# A minibinder for a Spirosoma viral A-type inclusion protein

The target is a viral A-type inclusion protein from Spirosoma, possibly a single domain of it.

Target sequence: MLNIHFLVSSLLWLFVAGCQSNQHADTTTHSHSHSAASTADKPAAVASLEKDVLAVHDSLMPQMSELMRLQKALKTRLTDLNSQPPSAALTQQKEQGLAVSLALVKTDNAMMDWMHGYNGDTLAKLDQSKALAYLKDQQQKVNALRQMMQQHIADAKTYLK

Starting binder sequence: MTPEIRERLVEYLLEAYREKGYRVPDYDEEILRILGVEPTPEAVAAAREELEEAYNAAMARFWEILRREPR

A model of the two together, with the target as the first chain:
Amino acid sequence: MLNIHFLVSSLLWLFVAGCQSNQHADTTTHSHSHSAASTADKPAAVASLEKDVLAVHDSLMPQMSELMRLQKALKTRLTDLNSQPPSAALTQQKEQGLAVSLALVKTDNAMMDWMHGYNGDTLAKLDQSKALAYLKDQQQKVNALRQMMQQHIADAKTYLK
Amino acid sequence: MTPEIRERLVEYLLEAYREKGYRVPDYDEEILRILGVEPTPEAVAAAREELEEAYNAAMARFWEILRREPR
Repeated sequence: MLNIHFLVSSLLWLFVAGCQSNQHADTTTHSHSHSAASTADKPAAVASLEKDVLAVHDSLMPQMSELMRLQKALKTRLTDLNSQPPSAALTQQKEQGLAVSLALVKTDNAMMDWMHGYNGDTLAKLDQSKALAYLKDQQQKVNALRQMMQQHIADAKTYLK
Repeated sequence: MTPEIRERLVEYLLEAYREKGYRVPDYDEEILRILGVEPTPEAVAAAREELEEAYNAAMARFWEILRREPR
């Protein structure tokens, strides 16, 4: 699955050294001639809505490790259930555990899909009307993601009690 | 874990996210082996907070790359 040789090679490549130490300064470097790079030039309404959308997403990011931990716990529980003699009660427990586990996988995929679908460069190329429409659409999606994540994490915790 | 080891772990996870396009849910044991720690359930439990911080840091860096990609 994961290749140790990849790790070593990747670390060397990720040390494209000159750029790393000044990542936040890149916007400052461009500011003298194009000081109005992307974010600083946004209309206030667009910037405010984008901030709201990203704040929701950023509040969900720390929960991704909890999602991963619950997925591992469910895998362990299902493995244990599969080692036991069959019964009607055991079948119900397995079906519930599988449904909860698949819901967590669906939530993980939905977060990745949202992250791949949201793009700041796309937003920067839109006029104000289209930028607001884009952001309102993304806001609906990230709010739905928040509700899904909260519900599925809670369901998993309840099942594992 | 030292800041240098943490940064190596974050870069490892970031590369896995970027190259494979998916989360790395079963890598706790492999990560501990890379760090020179015997990958027992006890060692995973003891390192859980640090592993969680590294996963979250790698995901945050992955997100910054994705949201800023030219399209």

All structures and binding effects here are model predictions, and experiments might show otherwise.

## The binder's helices and tail

Q: What happens when the binder changes D to S at position 26 (helix 1) and R to K at position 67 (helix 3)?

A: Computed binding goes down sharply, so the starting design remains the incumbent, the best so far. D26 only grazes target K72, while R67 forms a salt bridge with target E50 and a backbone hydrogen bond with G120. Lysine keeps the charge, yet the variant cannot be placed reliably, leaving the cause open.

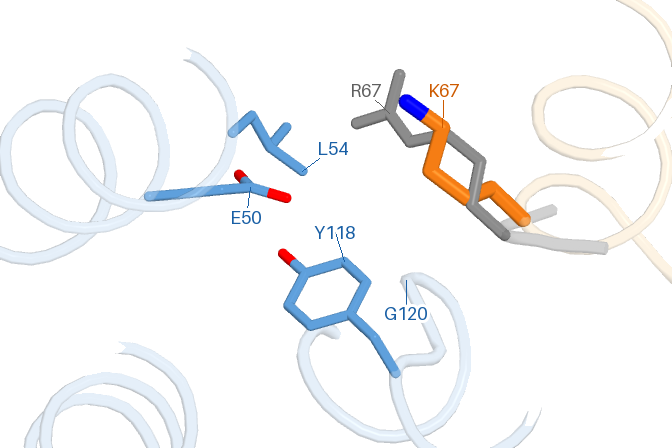
Overlay of R to K at position 67 with target E50, L54, Y118 and G120, showing the old side chain in gray, the new in orange and the target's residues in blue. These views use one predicted model apiece and draw its polar contacts as dashes; the text goes by what most predictions agree on, which may be fewer bonds.

Q: What about E to W at position 11 (helix 1) with E to S at position 30 (helix 2)?

A: The result is a large predicted loss. Neither glutamate steadily touches the target, and no dependable complex emerges, so contacts offer no explanation.

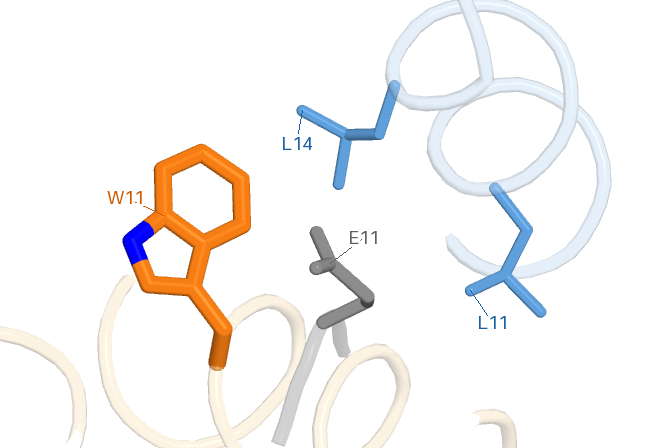
Overlay of E to W at position 11 with target L11 and L14.

Q: How does E to T at position 7 (helix 1) fare with E to I at position 69 (tail)?

A: Predicted affinity decreases greatly, and the binding mode becomes uncertain. E7 has no lasting contact, and E69 bonds to target N119 through its backbone. Both replacements are branched near the backbone, which might disturb the local shape.

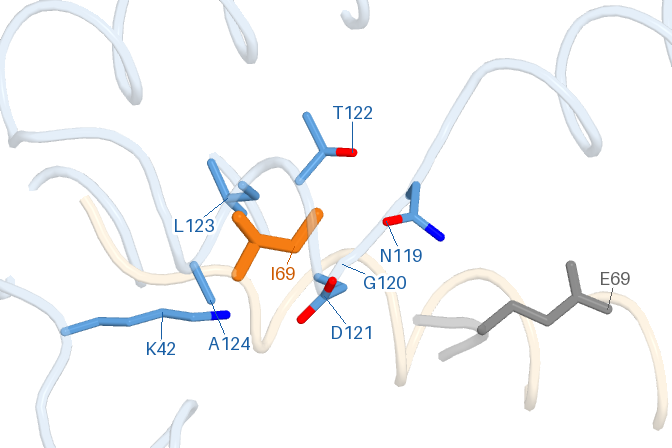
Overlay of E to I at position 69 with target N119, G120 and D121.

Q: Does helix 1 accept E to P at position 15 and E to R at position 19?

A: The pair is predicted to be very damaging, with no settled arrangement on the target. Neither glutamate makes a steady contact. Proline lacks the backbone NH that a helix needs, so distortion is plausible.

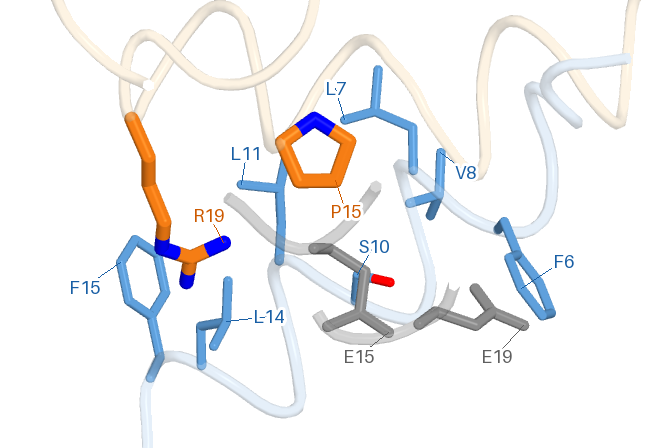
Overlay of E to P at position 15 and E to R at position 19 with target L11, L14 and F15.

Q: What follows from R to H at position 23, M to L at position 59, R to V at position 67 and R to F at position 71?

A: The variant is predicted to bind far worse and has no reliable placement. In the incumbent, R23 pairs with target D108, M59 packs against target M61, M112 and M115, R67 pairs with target E50, and R71 hydrogen-bonds to the target's H116 backbone. Altering so many anchors together probably explains the loss.

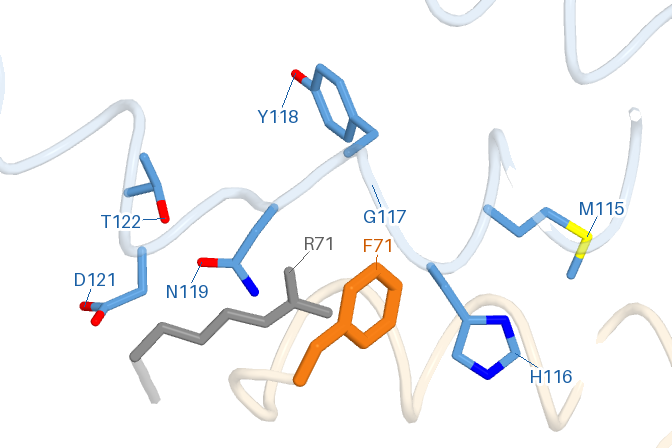
Overlay of R to F at position 71 with target H116, N119 and D121.

Q: What if the step is E to L at position 15 and E to M at position 30?

A: Computed binding falls steeply. Both residues suit helices, and neither replaces a steady contact, so why the complex becomes uncertain is unexplained.

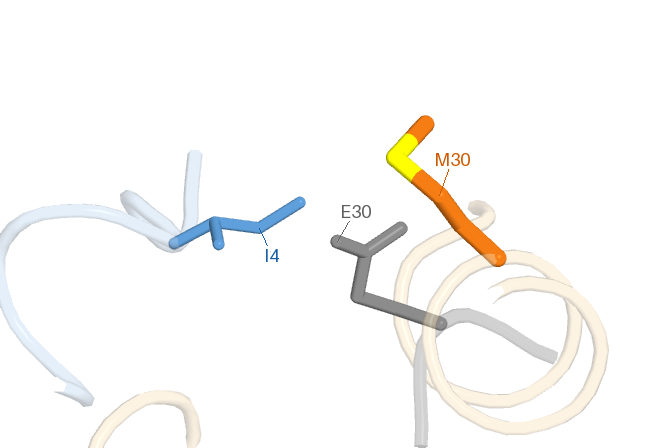
Overlay of E to M at position 30 with target I4.

Q: How about E to M at position 11, K to L at position 20, Y to E at position 22 and E to M at position 69?

A: A heavy predicted loss follows, without a trustworthy complex. Of the original residues, only E69 holds the target, through its backbone bond to N119. The contacts single out no culprit.

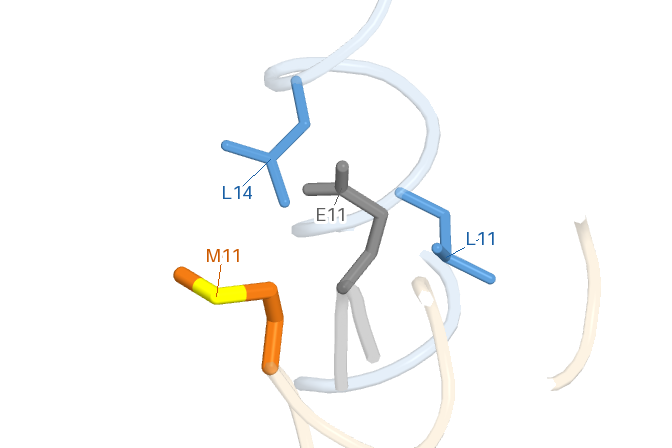
Overlay of E to M at position 11 with target L11 and L14.

Q: What comes of E to F at position 11, Y to D at position 22, Y to L at position 55 and A to Q at position 60?

A: Predicted affinity decreases markedly, and the binder finds no clear position. E11 and Y22 lack steady contacts and A60 just brushes target M61, but Y55 rests against target M68. Losing that ring may contribute.

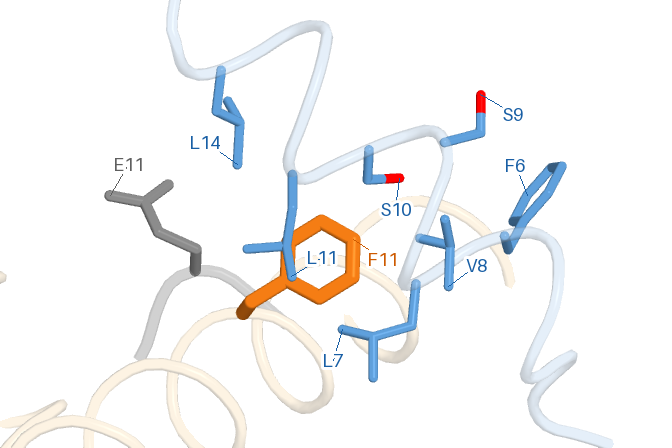
Overlay of E to F at position 11 with target L7, L11 and L14.

## Around target M112, M115 and H116

Q: What is the effect of Y to F at position 17 (helix 1) and L to V at position 66 (helix 3)?

A: Computed binding goes up, and this becomes the incumbent. The binder shifts. Where Y17 had no steady contact, F17 lies against target M112 and makes a backbone hydrogen bond to H116. V66 trades leucine's packing against target M115 and H116 for a backbone bond to N119, and binder D26 reaches target K75. Dropping the hydroxyl may suit the nonpolar methionine, though neither mutation is tested alone.

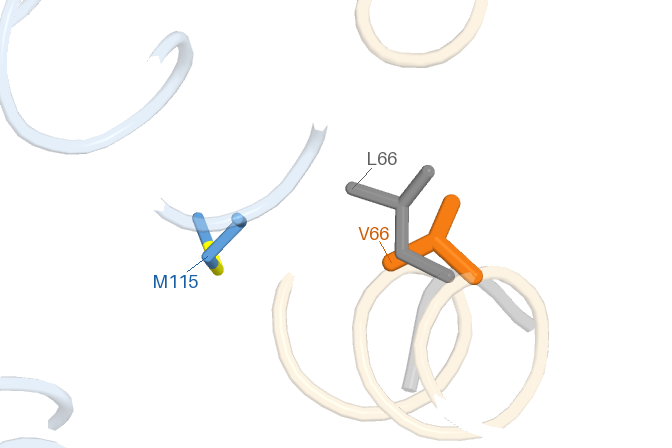
Overlay of L to V at position 66 with target M115.

Q: How does this incumbent respond to E to L at position 19 and E to K at position 50 (helix 3)?

A: It is predicted to bind much worse, so both are dropped. Binder E19 only skims target H116, and binder E50 has no steady partner. Those contacts do not explain why the complex becomes unresolved.

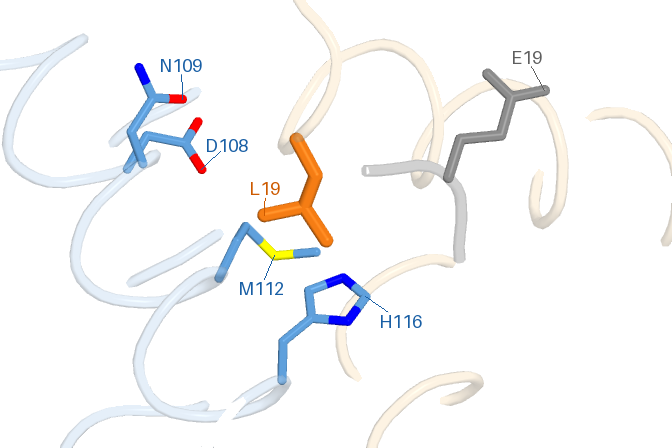
Overlay of E to L at position 19 with target M112 and H116.

Q: What about M to R at position 1, E to Y at position 50, L to K at position 51 and E to M at position 69?

A: Computed binding drops a long way, and placement is unreliable. Binder M1 and E50 make no steady contacts, L51 grazes target M68, and E69 has its backbone bond to target N119. A charge at the formerly nonpolar position 51 might upset helix packing.

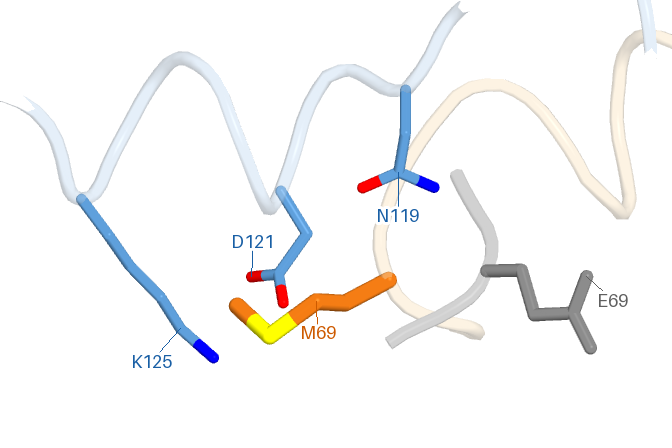
Overlay of E to M at position 69 with target N119, D121 and K125.

Q: What results from F to I at position 17, V to I at position 66, R to V at position 67 and E to M at position 69?

A: The set is predicted to be severely damaging, leaving no credible complex. It removes the ring beside target M112 and alters the residues whose backbones bond to target N119 and G120. Either could matter.

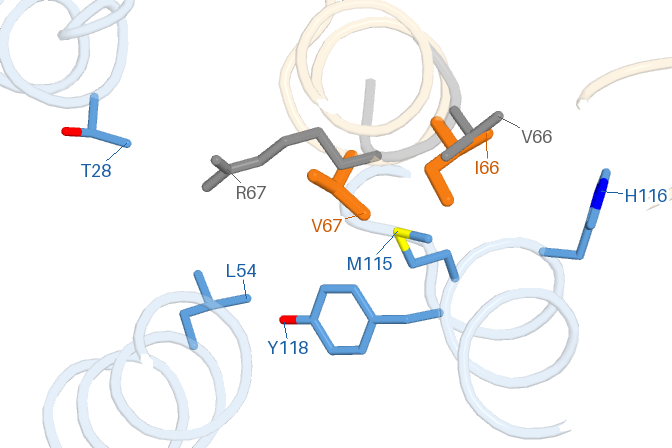
Overlay of V to I at position 66 and R to V at position 67 with target M115, H116 and Y118.

Q: What do L to F at position 13 (helix 1) and M to W at position 59 (helix 3) do?

A: They bring a predicted gain and are carried forward. Position 13 has no steady contact before or after. W59 keeps methionine's contacts with target M64, M112 and M115 and adds M111, suggesting that its broad ring fills this nonpolar patch better. As the binder moves, its V24 meets target Q71 and its N56 engages target P62, while V66 loses its bond to target N119.

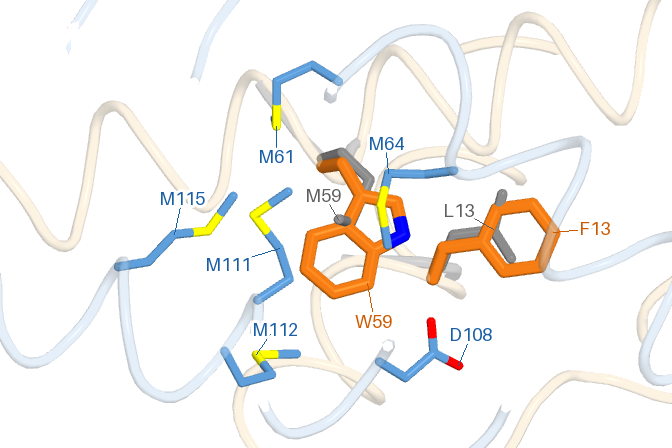
Overlay of L to F at position 13 and M to W at position 59 with target M64, M111, M112 and M115.

Q: How does helix 1 take F to W at position 17 and R to K at position 23?

A: Predicted affinity decreases substantially, and the incumbent stays. W17 still touches target M112, but K23 loses arginine's faint contact with target N109, and binder V24 leaves target Q71. The larger ring may be nudging the binder out of place.

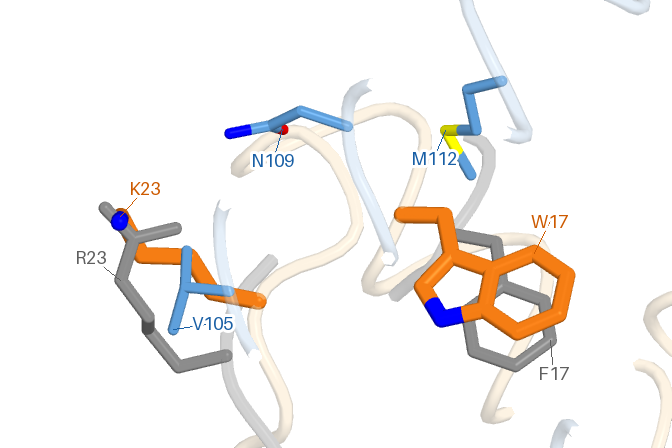
Close-up of F to W at position 17 and R to K at position 23 with target V105, N109 and M112.

Q: What about E to L at position 11, A to L at position 16, R to A at position 33 and F to L at position 62?

A: The combination is predicted to be advantageous and becomes the incumbent. Positions 11, 16 and 33 have no steady contacts either way, and L62 meets target M112 and M115 as phenylalanine did. The binder resettles, and its P25 backbone bonds to target K72. The gain may reflect overall fit, since the mutated residues add no contacts.

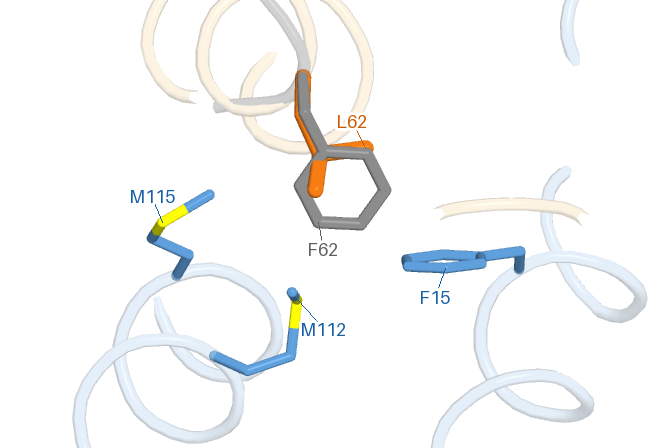
Overlay of F to L at position 62 with target F15, M112 and M115.

## The target helix from M64 to K75

Q: What happens with G to Y at position 21, P to D at position 25 and E to P at position 29?

A: The variant is predicted to bind better and takes over as incumbent. Where glycine made no steady contact, Y21 spreads across target M68, R69 and K72. D25 replaces proline's backbone bond to K72 with a salt bridge, while position 29 stays clear of the target. In the shifted complex, binder E7, F13 and R18 reach target H116, F15 and M68 respectively, and binder R23 lets go of target D108 and N109. Added packing and charge pairing plausibly outweigh that loss.

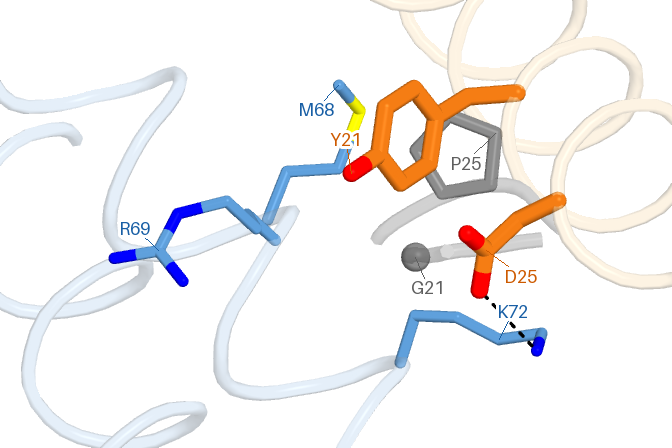
Overlay of G to Y at position 21 and P to D at position 25 with target M68, R69 and K72.

Q: What is the effect of Y to L at position 55 (helix 3) and R to H at position 71 (tail)?

A: Computed binding goes far down, so neither is kept. L55 retains target S65 and M68 but loses M64. H71 gives up arginine's contacts with target H116 and N119. Binder Y21 also loses target M68 and K72, while Y22 swaps target K75 for M68. The shorter side chains probably reach less well.

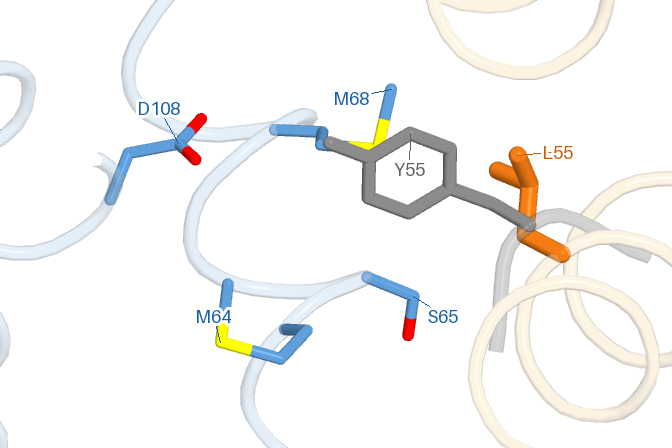
Close-up of Y to L at position 55 with target M64, S65 and M68.

Q: How do E to W at position 52 and R to Y at position 68, both in helix 3, fare?

A: They give a major predicted loss, and the incumbent stands. E52 sits against target S65, whereas W52 meets target M112 in a displaced complex. Y68 loses arginine's slight contacts with target N22 and Q23, and binder R71 releases target H116 and N119. The bulky tryptophan may favor a poorer arrangement.

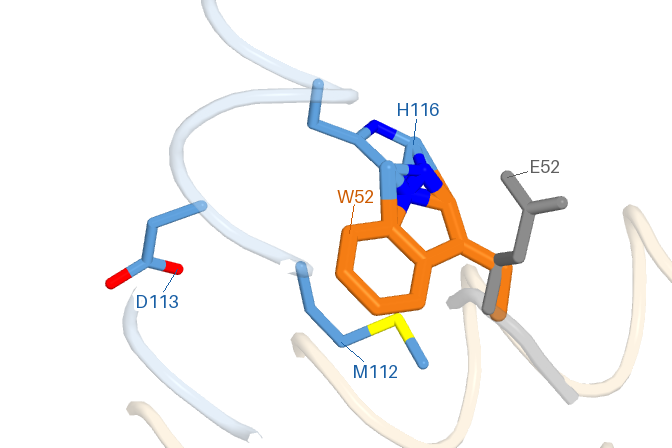
Overlay of E to W at position 52 with target M112, D113 and H116.

## What the target wants

The best design is the one that introduces Y21, D25 and P29 on top of the earlier retained mutations. It is predicted to bind far better than the start, with a confidently modelled interface.

Final binder sequence: MTPEIRERLVLYFLELFREKYYRVDDYDPEILAILGVEPTPEAVAAAREELEEAYNAAWARLWEIVRREPR

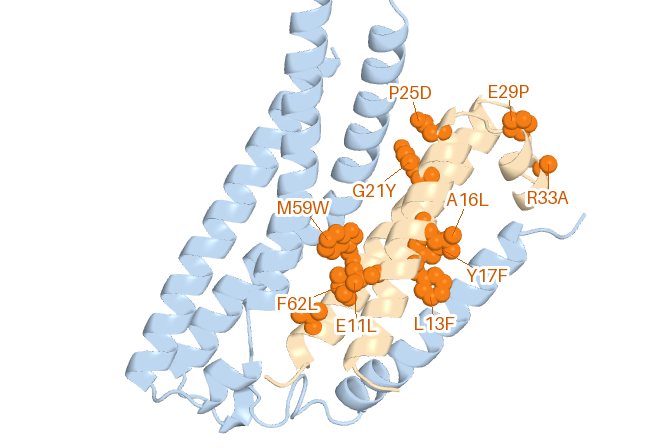
The final complex, with the target in pale blue, the binder in pale orange and side chains that differ from the start as orange spheres.

The predictions favor a nonpolar core. Binder W59 covers target M64, M111, M112 and M115, supported by binder L11 and L62. The binder's aromatic W63 lies against target L54, H57, W114, M115 and Y118, and its Y55 against target M64, S65 and M68. Binder V10 and F13 add packing against target F15.

Around that core, they favor tyrosines at binder positions 21 and 22 along the target's M68 to K75 stretch, and acidic residues at 25 and 26 facing target K72. Binder R18 pairs with target D108, N56 hydrogen-bonds to target P62 and S65, and E7 and R71 bond to target H116.

They discourage leucine at binder position 55, acids at 22, tryptophan at 17 or 52, proline at 15, and replacing R67, E69 or R71. Every step combines mutations, so these preferences are inferences from groups of changes.